The target was a RelE/ParE family toxin from a type II toxin-antitoxin system of Zymomonas mobilis: MILEGIDYPKGYEKRIKKELSELPKKIMEDAVIDFKRIKRGKDPYDFKPMSIIGTGVKEIRLKEKSGAYRIIYTANFADKIYILHSFQKKTEQTDKRNIDLARKRFKAISA

The starting design was a 72-residue minibinder: QKNSNRSETLTVAGETFTIDLNKSLKEIRAFRKAAEEMVRRKGLSPKELKKALEEIQFFMFQVYLDSPADLQ

In silico complex, binder last:
Amino acid sequence: MILEGIDYPKGYEKRIKKELSELPKKIMEDAVIDFKRIKRGKDPYDFKPMSIIGTGVKEIRLKEKSGAYRIIYTANFADKIYILHSFQKKTEQTDKRNIDLARKRFKAISA
Amino acid sequence: QKNSNRSETLTVAGETFTIDLNKSLKEIRAFRKAAEEMVRRKGLSPKELKKALEEIQFFMFQVYLDSPADLQ
Repeated sequence: MILEGIDYPKGYEKRIKKELSELPKKIMEDAVIDFKRIKRGKDPYDFKPMSIIGTGVKEIRLKEKSGAYRIIYTANFADKIYILHSFQKKTEQTDKRNIDLARKRFKAISA
Repeated sequence: QKNSNRSETLTVAGETFTIDLNKSLKEIRAFRKAAEEMVRRKGLSPKELKKALEEIQFFMFQVYLDSPADLQ
């Protein structure tokens, strides 16, 4: 299955684009590798299911010398990849603020 | 659209750059470097410079996603 591309929940495009633009160059390139795999119906190389946010939601796990980064997405809607949130991880687990933000944005996909 | 001229345009710091998505990875990375070097020479405030570099970053994300070039 081939997905058509990347989209953003309604009302959050600017905010999510800014989050992505703040990622290190290496992280952005690694993320593209994963998203090209996802477009072909494959999983990212290193991810965690995030069903607490919504069915089919996954967290891409990336790292480089400046730290660990996360990109939360779903590919369950309209043949698109919806990016919900990206951030630098400050602890070993994703904190409630990041989960709550991603969940709010997930609910906005179909609003 | 398929098989048409696959060019994307970036306007940043008052300058316009165009990249053909069918270029090699080396050429795409050279495009990024040229855009970043131009922005750094513009004498922008720190806030304006950060914003311009972020615009380049997101543009490159879209270019890499849509390009056939292999990042691996």

The site was largely helical. Its hydrophobic patch included target Leu20, Met28, Val32 and Phe35, bordered by Lys17, Lys18, Ser21, Lys25, Glu29 and Lys36. The binder laid its second helix across the patch, formed salt bridges from its first helix, and reached target Ile33, Lys36 and Tyr45 with its C-terminal loop.

None of these binders was made or assayed, and all structures and binding effects are predictions. Each mutant was built from and compared with the baseline, the best design up to that point.

## Gln57Ile

Predicted affinity for the Gln57Ile mutant fell sharply. In the second helix, Gln57 had packed against target Ser21 and Met28 and hydrogen-bonded to the Leu23 backbone. Isoleucine, whose side chain cannot form that bond, kept only Ser21. Binder Glu54 also lost its salt bridge and Tyr64 its hold on target Glu29, and new contacts from binder Phe58 and Leu65 apparently did not compensate.

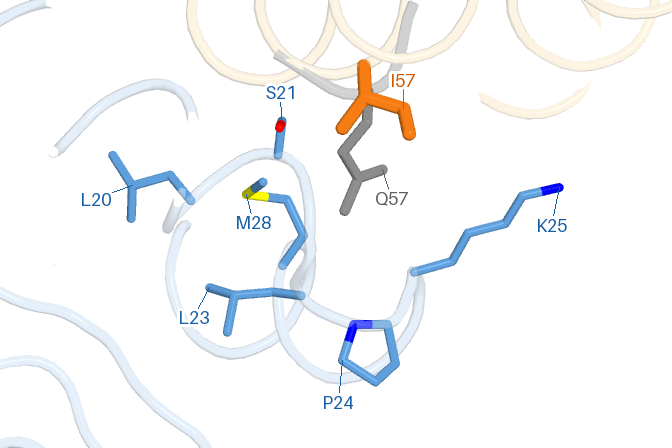
Gln57Ile, with the old side chain in gray, the new one in orange, and target residues including Ser21, Leu23 and Met28 in blue. Each close-up shows one of several predicted models, with close polar atoms joined by dashes; the description keeps to bonds found in a majority of the models.

## Arg32Lys

With Arg32Lys, the binder was predicted to bind far less tightly. Arg32, in the first helix, had rested against target Lys25 despite their like charges. The mutant could not be placed reliably on the target, so no contacts explain the cost of this conservative replacement.

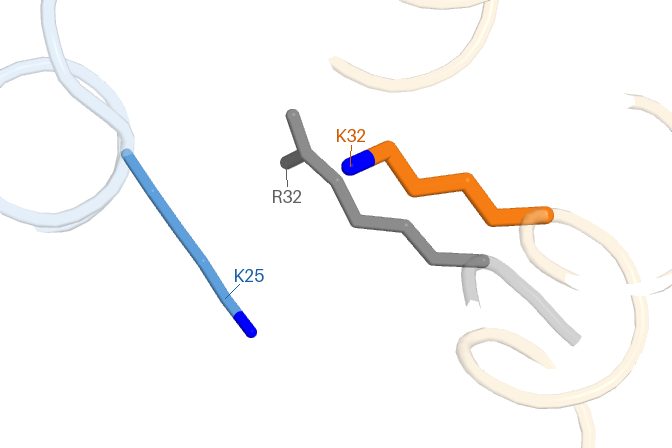
Arg32Lys beside target Lys25.

## Phe58Ala and Phe61Ile

Phe58Ala and Phe61Ile were evaluated together, and the computed effect on binding was strongly unfavorable. In the second helix, Phe58 had contacted target Lys17, while Phe61 covered Ile6, Leu20, Met28, Val32 and Phe35. No dependable pose emerged. The smaller side chains probably left the patch underfilled, although neither was examined alone.

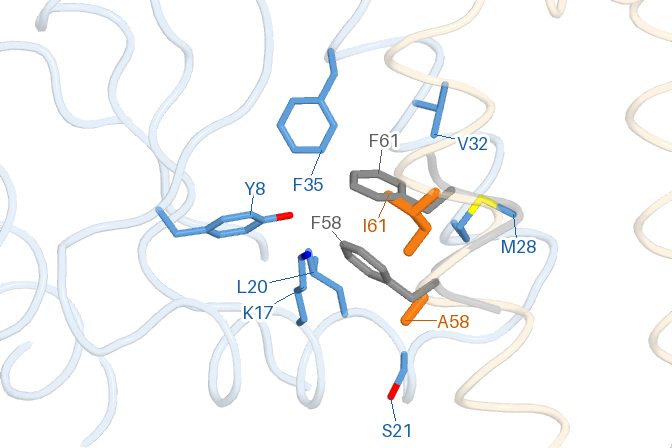
Phe58Ala and Phe61Ile with target residues including Lys17, Leu20, Met28, Val32 and Phe35.

## Phe58Ala, Tyr64Val and Leu71Tyr

Predicted affinity for the mutant combining Phe58Ala, Tyr64Val and Leu71Tyr dropped steeply. Tyr64, in the second helix, had hydrogen-bonded to target Glu29 and lain against Val32, and Leu71 in the loop had touched both of these and Ile33. The new binding mode was uncertain. Removing two rings from the helix while enlarging a loop residue may have spoiled the fit.

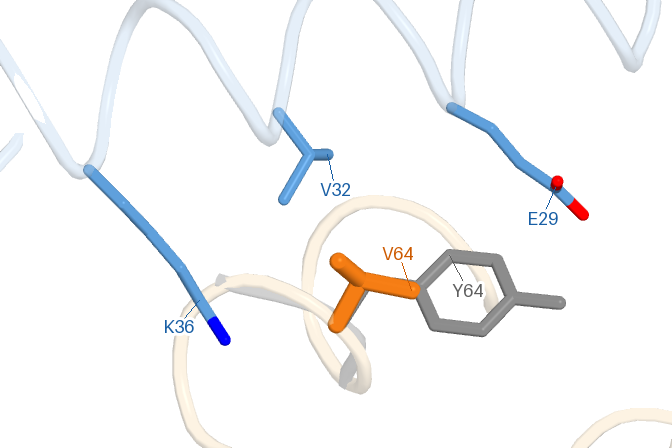
Tyr64Val, overlaid on the baseline pose, with target Glu29, Val32 and Lys36.

## Glu54Gln

With Glu54Gln, the binder was expected to bind about as tightly as before. Glu54, in the second helix, had formed a salt bridge with target Lys18 but also sat near the like-charged Glu22. Glutamine kept only the packing against target Ser21, so lost attraction and relieved repulsion may have cancelled. The baseline was unchanged.

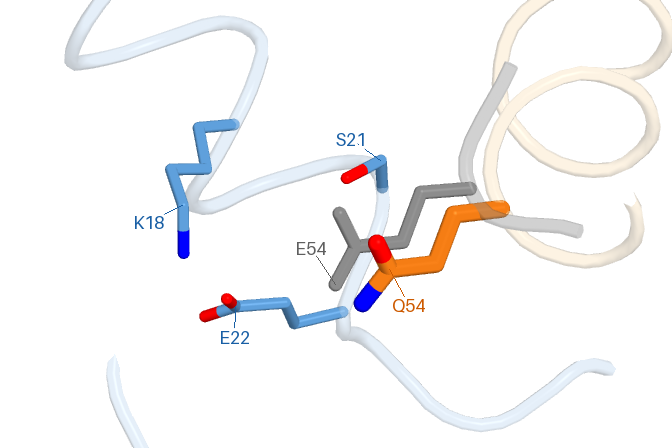
Glu54Gln with target Lys18, Ser21 and Glu22.

## Glu36Gln and Ala69Arg

For Glu36Gln with Ala69Arg, the binding prediction was strongly unfavorable. Neutralizing Glu36 in the first helix removed its salt bridge to target Lys25. In the loop, Arg69 kept alanine's backbone hydrogen bond to target Lys36. The missing bridge is a plausible cause, but adding positive charge near a lysine-rich surface could also have contributed.

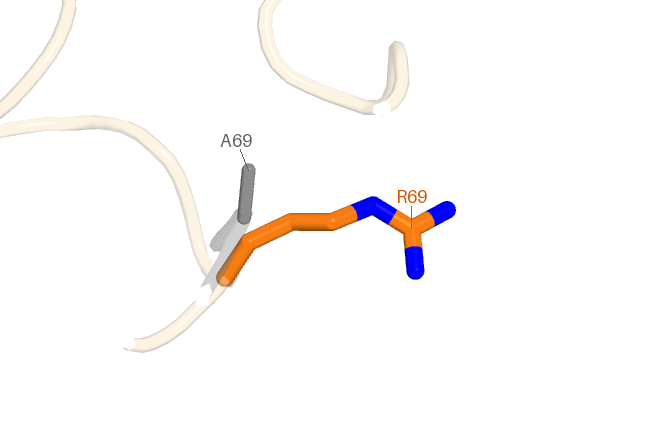
Ala69Arg, with no target residue near enough to be drawn.

## Tyr64His and Gln72Ile

Predicted affinity for the Tyr64His and Gln72Ile mutant stayed about the same. His64 gave up target Glu29 but retained the Val32 contact and the backbone bond to Lys36. At the binder's terminus, Ile72 lost the hydrogen bond to target Tyr45 and only grazed Ile33. Both lost hydrogen bonds seemed dispensable here, and the mutant was not adopted.

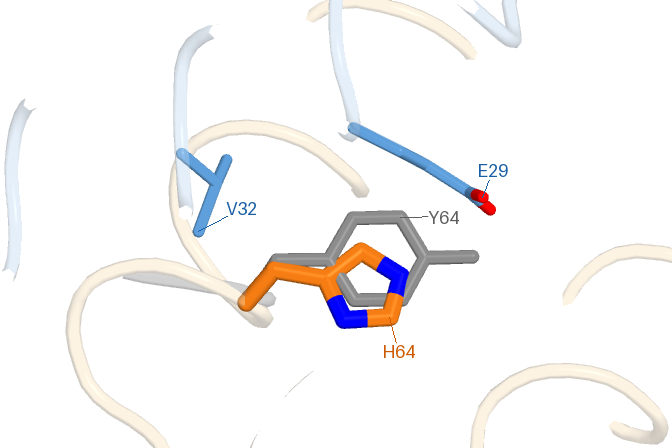
Tyr64His with target Glu29 and Val32.

## Phe61Lys and Gln72Lys

With Phe61Lys and Gln72Lys, modelled binding was far weaker, and no reliable pose was found. Phe61 had occupied the middle of the hydrophobic patch, where burying a charge should be costly. That is the likelier explanation, although the replacement of Gln72 beside target Ile33 and Tyr45 was not separated from it.

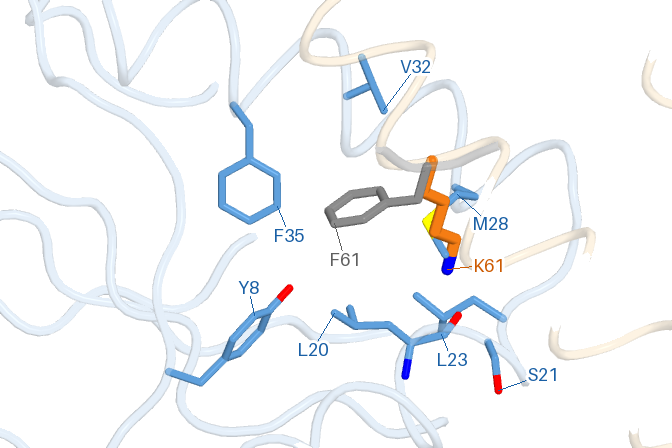
Phe61Lys, overlaid on the baseline pose, with target residues including Leu20, Met28, Val32 and Phe35.

## Phe58Leu

Phe58Leu was evaluated alone, and its predicted effect on binding was favorable. Phenylalanine had reached only target Lys17, whereas leucine also packed against Leu20 and Ser21. The branched side chain probably fitted the target helix better than the flat ring. This mutant became the baseline.

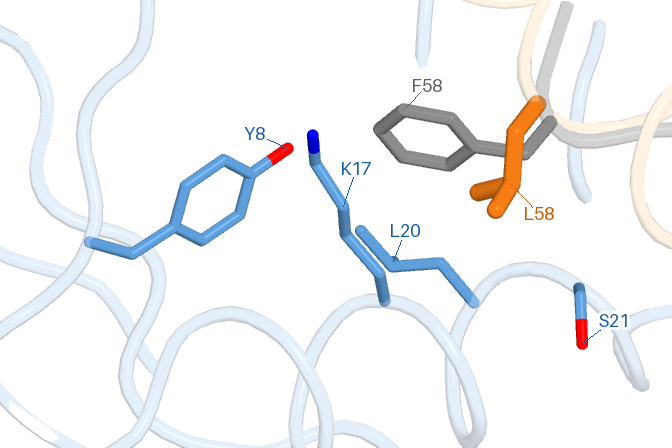
Phe58Leu with target Tyr8, Lys17, Leu20 and Ser21.

## Ile28Leu and Glu54Gln

Predicted affinity for the Ile28Leu and Glu54Gln mutant rose. Binder position 28, in the first helix, made no persistent target contact before or after. Gln54 again shed both charge interactions, binder Lys50 no longer sat near target Lys18, and binder Gln57 gained a hydrogen bond to the target's Leu20 backbone. Because Glu54Gln had earlier been neutral, the gain may reflect Leu28 or the altered surroundings. Both replacements were carried forward.

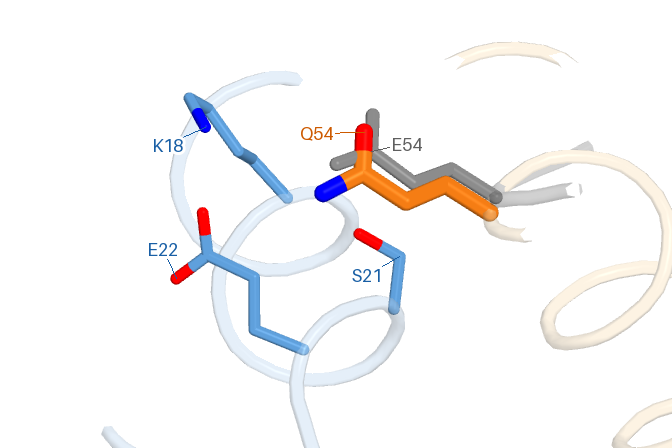
Glu54Gln beside target Lys18, Ser21 and Glu22.

## Arg32Lys, Tyr64Asn and Ala69Ile

With Arg32Lys, Tyr64Asn and Ala69Ile, the binder was predicted to bind much less tightly. Lys32 stayed near the charge of target Lys25 without packing against it, Asn64 only brushed target Val32 and Lys36, and Ile69 lost the backbone bond to Lys36. The binder shifted and both first-helix salt bridges broke, which probably outweighed the contacts gained along the second helix.

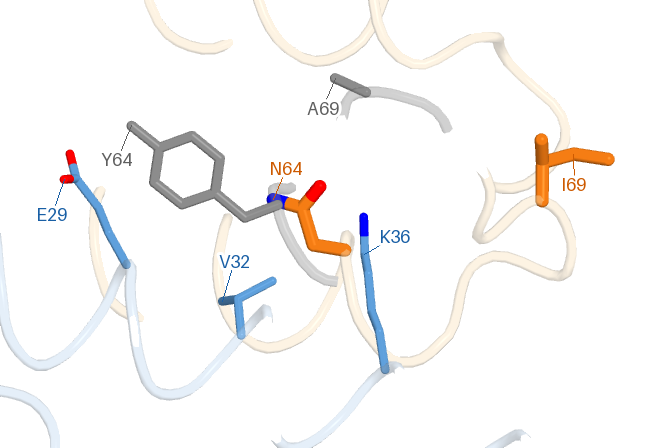
Tyr64Asn and Ala69Ile with target Glu29, Val32 and Lys36.

## Arg29Lys, Arg32Lys and Leu58Ile

The computed effect of Arg29Lys, Arg32Lys and Leu58Ile on binding was strongly unfavorable. Lys29 lost arginine's salt bridge to target Glu29, Lys32 scarcely reached target Lys25, and the bridge from binder Glu36 disappeared too. Ile58 kept target Lys17 and Leu20 but not Ser21. The first-helix losses suggest that charge alone could not substitute for arginine's reach and shape.

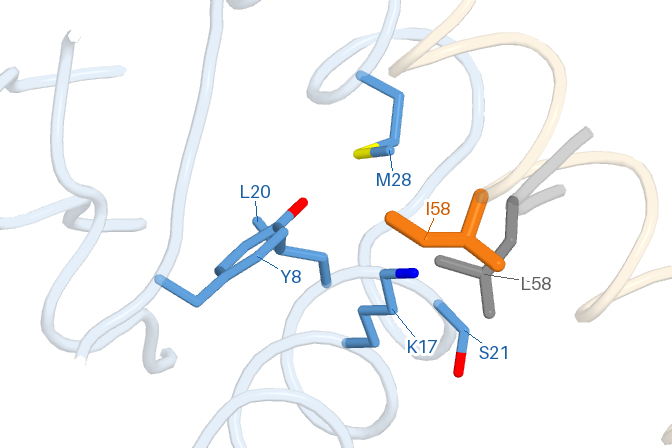
Leu58Ile with target residues including Lys17, Leu20 and Ser21.

## Leu58Phe

Predicted affinity for the Leu58Phe reversion fell sharply. The restored ring touched only target Lys17, giving up Leu20 and Ser21. Binder Phe61 picked up target Leu20, but binder Gln57 lost its bond to that residue's backbone. This supported the preference for leucine in a second background.

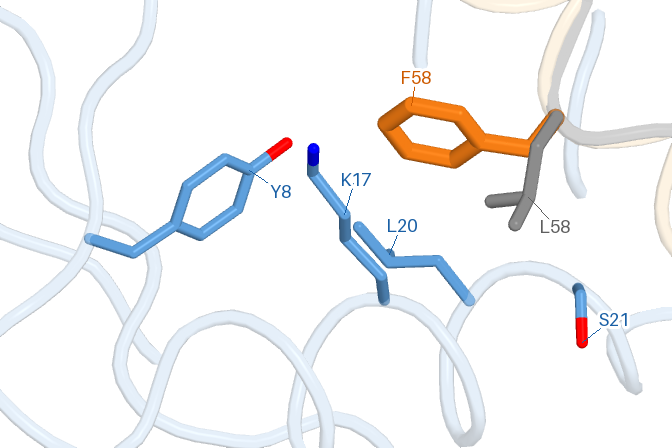
Leu58Phe with target Tyr8, Lys17, Leu20 and Ser21.

## Tyr64Asn, Leu71Lys and Gln72Phe

With Tyr64Asn, Leu71Lys and Gln72Phe, modelled binding was about as tight as before. Asn64 lost target Glu29 but kept Val32 and the backbone bond to Lys36. Lys71 largely withdrew from the surface, while Phe72 traded the bond to target Tyr45 for leucine's former contacts with Glu29, Val32 and Ile33. One hydrophobic loop residue apparently stood in for another. The baseline was retained.

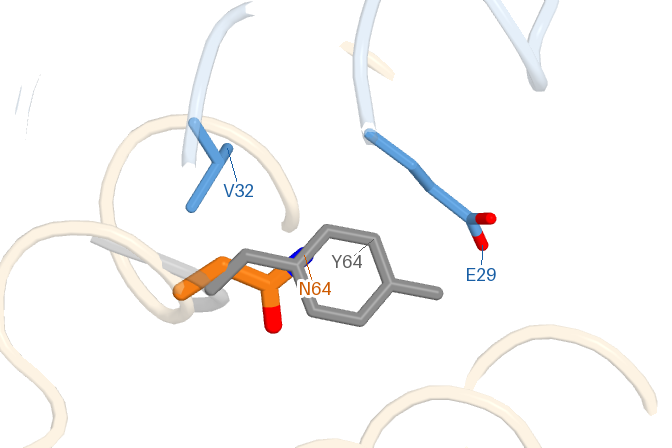
Tyr64Asn with target Glu29 and Val32.

## Arg32His, Gln57Ile and Ala69Val

Arg32His, Gln57Ile and Ala69Val were evaluated together, and the binding prediction was favorable. His32, probably uncharged, packed against target Lys25 without arginine's repulsion. Ile57 lost glutamine's hydrogen bonds but contacted target Ser21, Lys25 and Met28, and Val69 preserved the backbone bond to target Lys36. Binder Phe61 gained target Leu20, while binder Tyr64 let go of target Glu29.

Gln57Ile alone had been very damaging in the starting design, so its fuller packing here probably depended on the other replacements, new or inherited. All three entered the baseline.

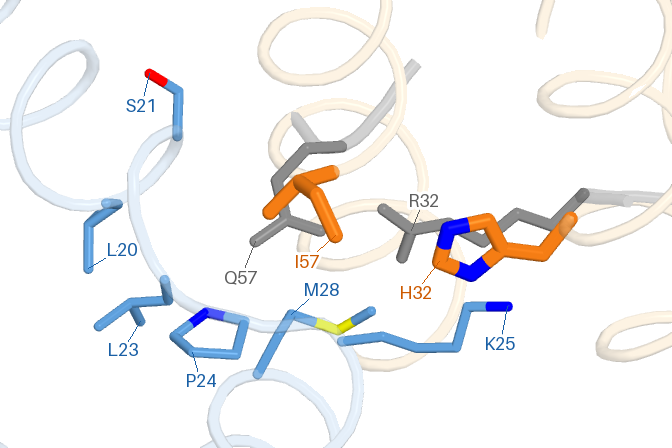
Gln57Ile and Arg32His with target residues including Ser21, Lys25 and Met28.

## Leu58Glu, Ser67Asp and Gln72Met

Predicted affinity for the mutant carrying Leu58Glu, Ser67Asp and Gln72Met dropped steeply. Leu58 had packed against target Lys17 and Ser21. In the loop, Ser67 had made a backbone bond to target Lys36, and Gln72 had engaged Ile33 and Tyr45. The mutant had no trustworthy pose, so the loss of leucine's nonpolar packing is only a possible cause.

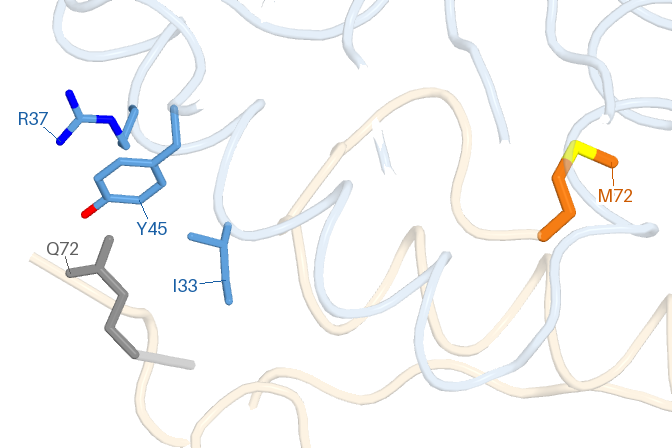
Gln72Met, overlaid on the baseline pose, with target Ile33, Arg37 and Tyr45.

## Final design and target preferences

The best design carried Ile28Leu, Arg32His, Glu54Gln, Gln57Ile, Phe58Leu and Ala69Val. It had a confidently modelled interface and was predicted to bind far better than the starting design.

Its sequence was: QKNSNRSETLTVAGETFTIDLNKSLKELRAFHKAAEEMVRRKGLSPKELKKALQEIILFMFQVYLDSPVDLQ

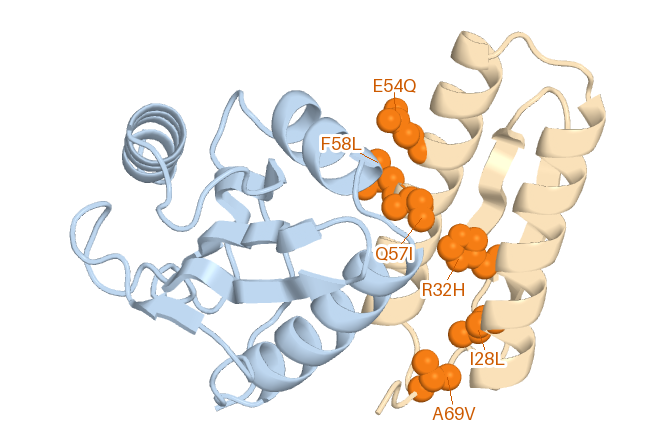
The final complex, with the target in pale blue, the binder in pale orange and side chains that differ from the start as orange spheres.

The predictions favor a hydrophobic face on the binder's second helix, with Phe61 over target Leu20, Met28, Val32 and Phe35, and leucine at position 58 against target Lys17 and Ser21. Isoleucine at 57 was favored only alongside other replacements. In the first helix, they favor Arg29 and Glu36 paired with target Glu29 and Lys25, and a residue at 32, such as histidine, that packs against that lysine.

Binder positions 54, 64, 71 and 72 were more tolerant. The mutants that held up kept backbone bonds to target Lys36 and a hydrophobic loop residue over target Val32 and Ile33. The predictions argue against lysine at binder position 32, loss of the first-helix salt bridges, alanine or glutamate at 58, and smaller or charged residues at 61, although all but the first of these rest on combined replacements.